# Mutating a nanobody against exosome component 10

The starting design was a 123-residue nanobody with no reliably predicted position on its target, the 3'-5' exonuclease domain of human exosome complex component 10. All structures and effects on binding described here were computed rather than measured.

Target: HFISSLDELVELNEKLLNCQEFAVDLEHHSYRSFLGLTCLMQISTRTEDFIIDTLELRSDMYILNESLTDPAIVKVFHGADSDIEWLQKDFGLYVVNMFDTHQAARLLNLGRHSLDHLLKLYCNVDSNKQYQLADWRIRPLPEEMLSYARDDTHYLLYIYDKMRLEM

Starting nanobody: EVQLVESGGGLVQPGGSLTLSCAASGFTFEKESMAWYRQAPGKKRELVAYITRTGAGFYMDSVKGRFTISRDNAKNSVYLQMNSLRAEDTAVYYCAKRRSRGRTISGEIETYWGQGTLVTVSS

Numbering runs sequentially along each chain, without an antibody scheme. Each round mutated the reference, meaning the best nanobody so far.

## Round 1

With Phe58 to Tyr, Ser100 to Thr and Ser106 to Pro, the nanobody was predicted to be a looser partner. Neither version had a dependable placement, so contacts could not explain this. The start remained the reference.

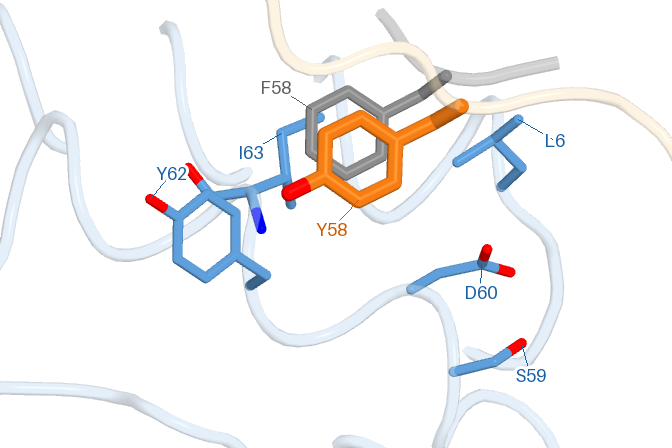
Phe58 to Tyr near target Leu6, Tyr62 and Ile63, with the old side chain gray, the new orange and target residues blue. The close-ups each come from a single predicted structure, whose polar contacts are dashed; the text counts only contacts that most of the models share.

## Round 2

Next to the reference, the variant with Ser33 to Tyr, Tyr50 to Lys and Ile109 to Asp was predicted to bind worse. Changing all three binding loops (CDRs) left its position unresolved, and it was dropped.

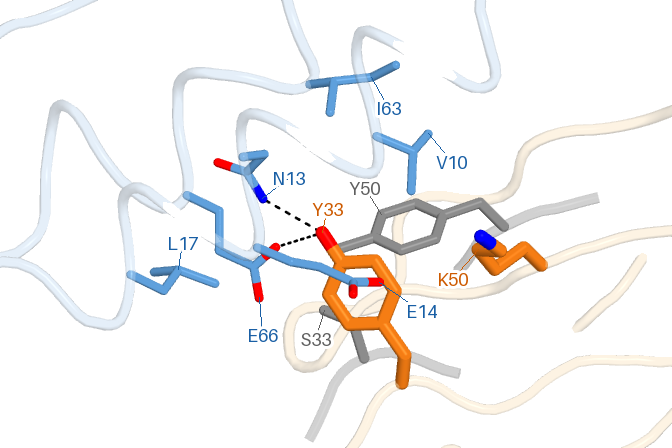
Tyr50 to Lys and Ser33 to Tyr near target Val10, Glu14 and Glu66.

## Round 3

When Tyr50 to His, Phe58 to Trp and Arg99 to Lys went in, predicted affinity fell. These swaps preserved rings and positive charge but yielded no trustworthy interface. None was kept.

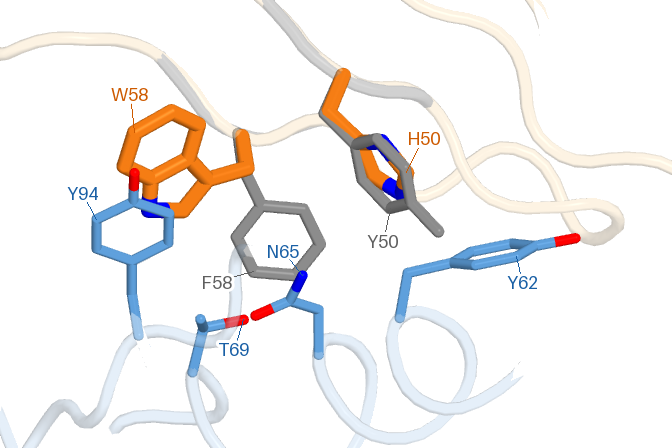
Tyr50 to His and Phe58 to Trp, overlaid in the new pose near target Tyr62 and Asn65.

## Round 4

Between the reference and a variant with Thr52 to Lys, Phe58 to Trp, Arg98 to Lys and Ile105 to Gln, the better predicted binder was the reference, which stayed. Placement was again too uncertain to interpret.

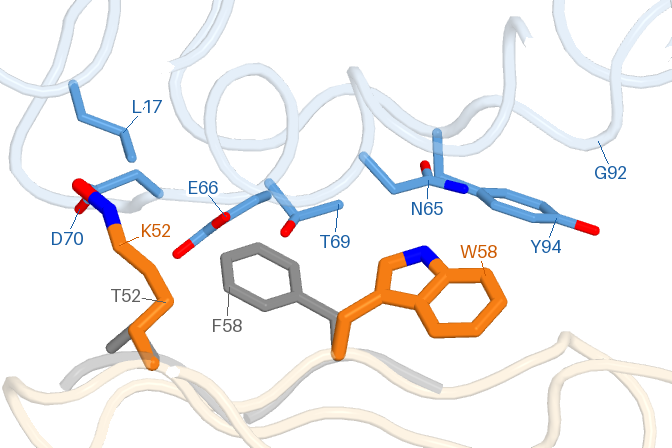
Phe58 to Trp and Thr52 to Lys, overlaid in the new pose near target Glu66 and Thr69.

## Round 5

The takeaway for Thr52 to Gln was that predicted binding improved. The nanobody now settled against a helical face of the target. In CDR2, Gln52 hydrogen-bonded to the backbone of target Ile63, and both bonded to and rested against target Glu66. Glutamine's longer, neutral side chain probably offered a better hydrogen-bonding reach than threonine's. This variant became the reference.

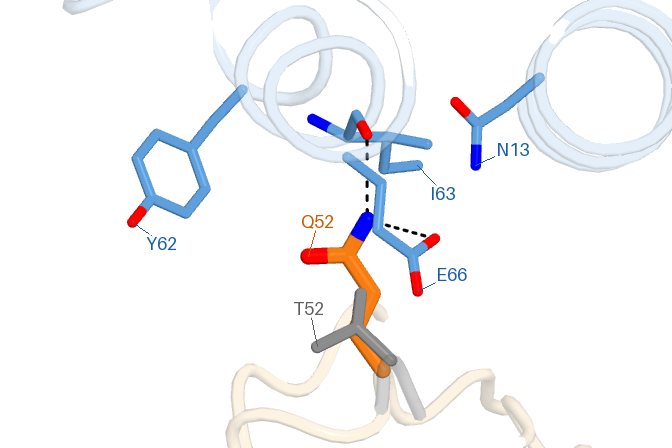
Thr52 to Gln near target Ile63 and Glu66.

## Round 6

Under Tyr50 to Asp, Tyr59 to Ala, Arg98 to Tyr and Arg103 to Tyr, predicted affinity went down sharply. In the reference, Tyr50 lay against target Val10 and Ile63, while Arg98 formed salt bridges with target Asp7 and Glu14. The variant lost its defined placement and was discarded. Aspartate plausibly suited that hydrophobic, acid-flanked patch poorly, though no mutation was isolated.

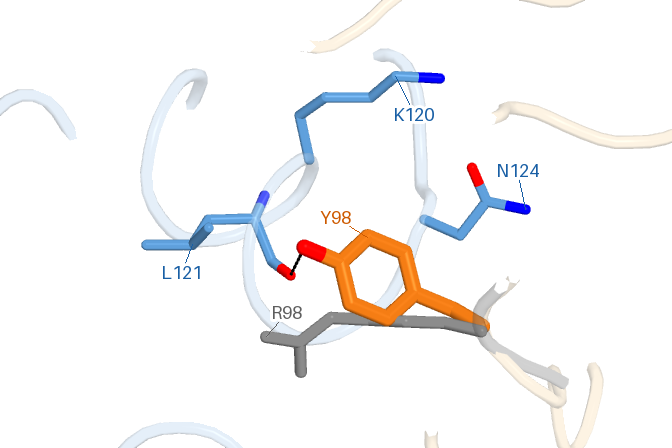
Arg98 to Tyr, overlaid in the new pose near target Lys120, Leu121 and Asn124.

## Round 7

Tyr50 to Trp, Gln52 to Leu and Gly107 to Trp made a far looser predicted partner, with no clear docking position. Leucine could not supply Gln52's side-chain hydrogen bonds, and tryptophan may have crowded Tyr50's spot on target Val10 and Ile63. The reference stood.

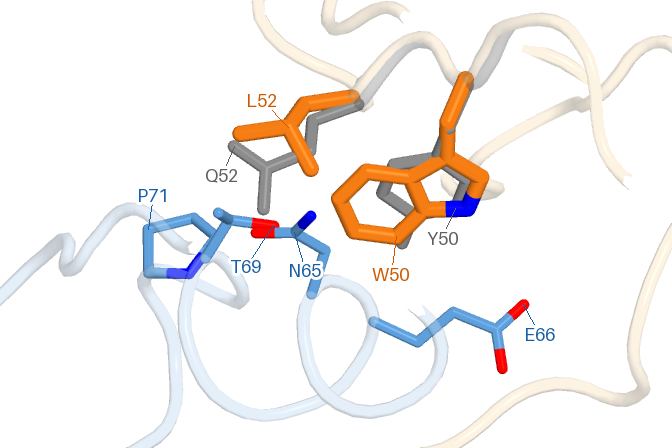
Tyr50 to Trp and Gln52 to Leu, overlaid in the new pose near target Asn65 and Glu66.

## Round 8

Compared with the reference, the Glu108 to Asp variant was predicted to bind worse and was set aside. Shortening this CDR3 side chain left the placement uncertain. Glu108 had made no consistent target contact, so the loss went unexplained.

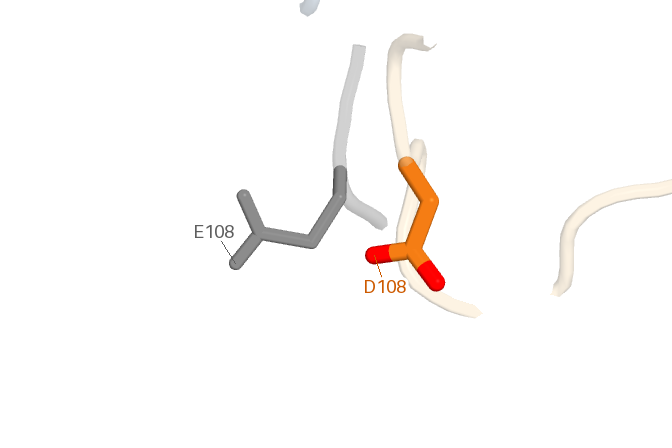
Glu108 to Asp, with no target residue near enough to draw.

## Round 9

When Phe58 to Tyr, Gly102 to Ser, Ile105 to Glu and Thr111 to Ile were introduced, predicted affinity rose, and all were carried forward. Tyr58 covered the same target residues as phenylalanine had: Leu6, Asp60, Tyr62 and Ile63. Position 102 went from grazing target Asn18 to hydrogen-bonding it through the backbone, while positions 105 and 111 made no lasting contact. Elsewhere, Gln52 gained packing against target Ile63, and Arg98 against target Val10, suggesting a snugger overall fit.

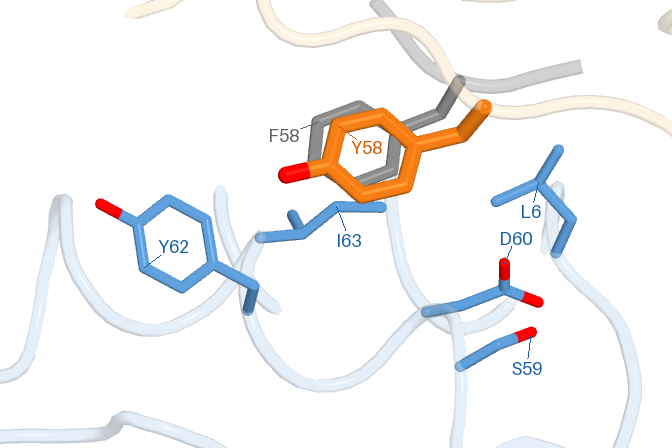
Phe58 to Tyr near target Leu6, Asp60, Tyr62 and Ile63.

## Round 10

Of the reference and a variant carrying Tyr50 to Ile, Arg53 to Asn and Ile109 to Gln, the reference was by far the better predicted binder and was retained. Its Tyr50 touched target Val10 and Ile63, its Arg53 paired with target Glu66, and its Ile109 leaned on target Glu14. The variant no longer docked convincingly, perhaps because packing and charge pairing were disturbed together.

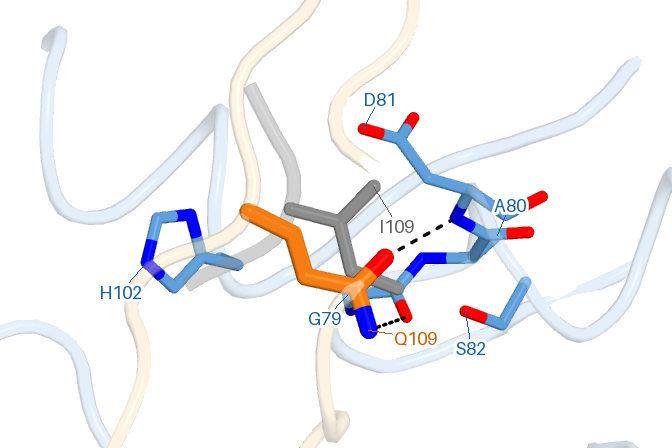
Ile109 to Gln, overlaid in the new pose near target Asp81 and His102.

## Round 11

For Arg53 to Lys, Tyr58 to Phe, Arg101 to Gly and Ser102 to Gly, predicted binding held about steady, leaving the reference in place. Lys53 only brushed target Glu66, Phe58 kept the ring's contacts, and both glycine backbones bonded to target Asn18.

Arg98 lost its salt bridges, and binder Lys64 its hydrogen bond to target Ser59. New hydrogen bonds may have compensated, linking binder Ser33 and Gln52 to target Glu66, and Tyr50 to target Glu14.

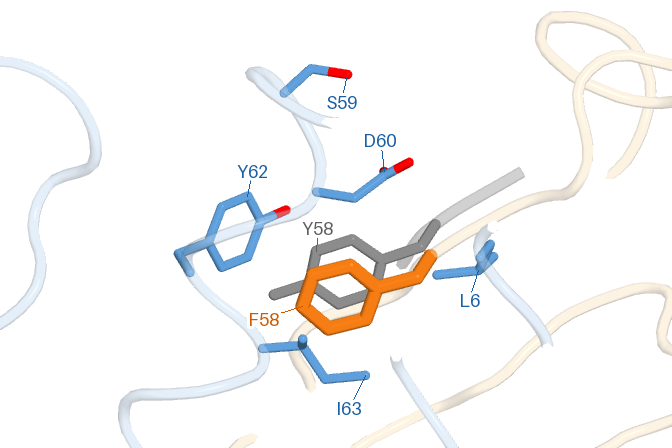
Tyr58 to Phe near target Leu6, Asp60, Tyr62 and Ile63.

## Round 12

Under Gln52 to Leu, Arg53 to Pro and Arg103 to Trp, modelled affinity dropped steeply. The side chains that had bonded to target Ile63 and Glu66 were gone, and proline may also have distorted CDR2. No reliable pose remained, and the mutations were discarded.

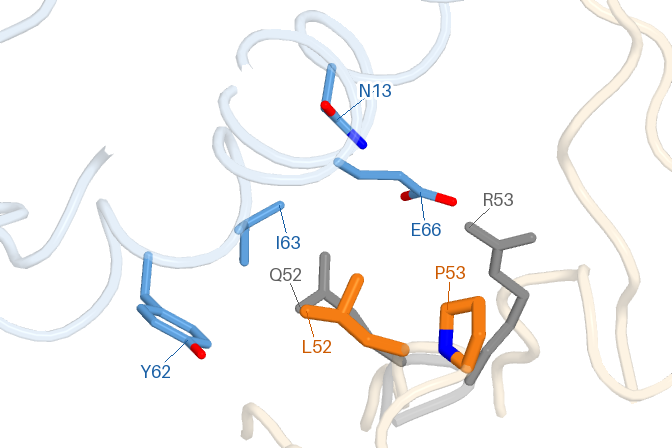
Gln52 to Leu and Arg53 to Pro near target Ile63 and Glu66.

## Round 13

Thr54 to Asp, Arg99 to Thr and Arg101 to Gly gave a tighter predicted partner, the new reference. Contacts explained little: position 54 stayed unengaged, 99 still skimmed target Glu14, and 101 still grazed target Asn18 while leaving target Leu17. Shedding two bulky arginines may have eased CDR3's fit.

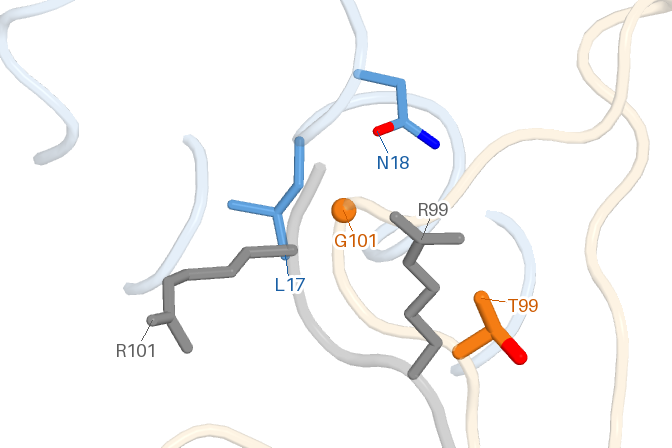
Arg101 to Gly and Arg99 to Thr near target Leu17 and Asn18.

## Round 14

Next to the reference, the variant with Glu30 to Ser, Ala56 to Ile and Arg98 to Tyr was predicted to bind far better, and replaced it. Ile56 reached target Tyr62, where alanine had made no stable contact. Tyr98 gave up arginine's salt bridges but still lay against target Val10 and Glu14, suggesting that packing sufficed there. Position 30 stayed unengaged.

New hydrogen bonds joined Tyr50 to target Glu14, Gly101 to target Asn18, and Arg103 to the backbone of target Leu17. Binder Asp61 also no longer sat near the like-charged target Glu56. Credit belonged to the set, since Tyr98 had also featured in round 6's steep loss.

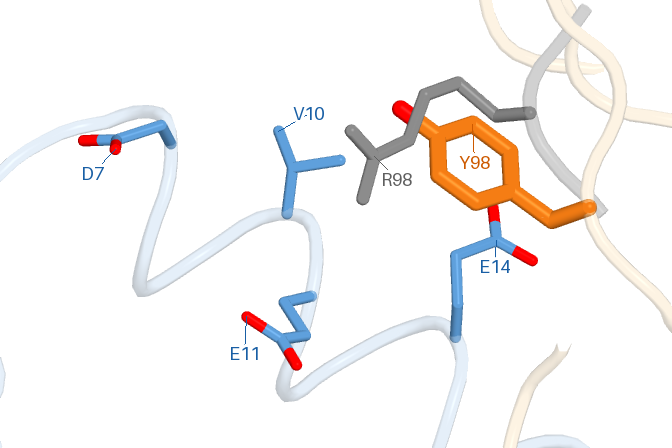
Arg98 to Tyr near target Asp7, Val10 and Glu14.

## Round 15

When Gln52 to Thr, Thr99 to Arg, Glu105 to Tyr and Ile109 to Val went in, predicted affinity fell, so the reference stayed. Thr52 still touched target Glu66 but lost glutamine's hydrogen bonds, and the smaller Val109 no longer reached target Glu11. Arg99 bonded to target Asn18 through its backbone. Tyr105 gained contact with target Thr47 as binder Ser106 lost it. Despite other new contacts, undoing round 5 probably contributed to the decline.

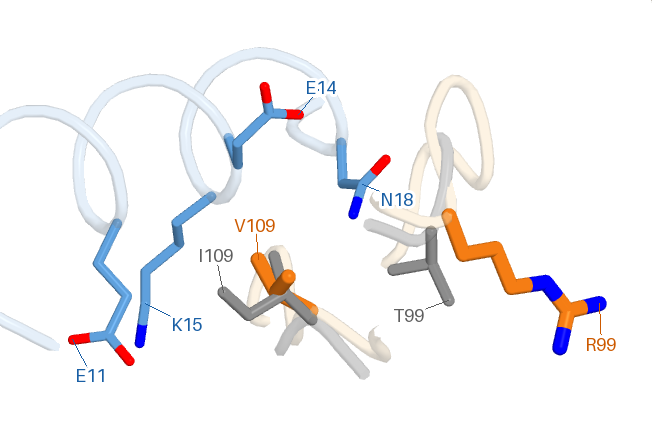
Ile109 to Val and Thr99 to Arg near target Glu11, Glu14 and Asn18.

## What this target wants

The best design came from round 14 and was predicted to bind far better than the start, with a confidently modelled interface.

Final nanobody: EVQLVESGGGLVQPGGSLTLSCAASGFTFSKESMAWYRQAPGKKRELVAYIQRDGIGYYMDSVKGRFTISRDNAKNSVYLQMNSLRAEDTAVYYCAKYTSGSRTESGEIEIYWGQGTLVTVSS

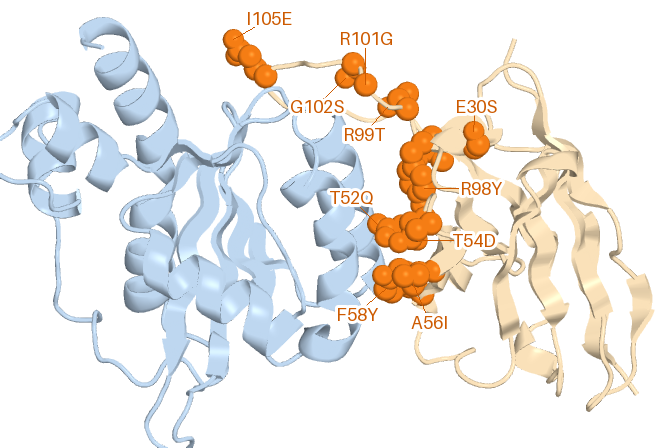
The final complex, with the target pale blue, the binder pale orange and side chains changed from the start as orange spheres.

In CDR2, the predictions favored polar bonds surrounded by hydrophobic packing. Gln52, the only improvement tested alone, supplied hydrogen bonds, and Arg53 paired with target Glu66. Tyr50, Ile56 and a ring at 58, apparently either Tyr or Phe, together covered target Leu6, Val10, Tyr62 and Ile63, helped by framework Leu47 and Met60.

In CDR3, they favored substantial packing side chains, Tyr98 and Ile109, around target Glu14, and small residues at 99, 101 and 102 in a loop that bonded to target Asn18 largely through its backbone. Arg103 added a salt bridge to target Asp70.

The predictions argued against replacing Tyr50, putting Leu or Thr at 52, removing the charge at 53 or shortening Glu108, although most of those warnings came from combined mutations.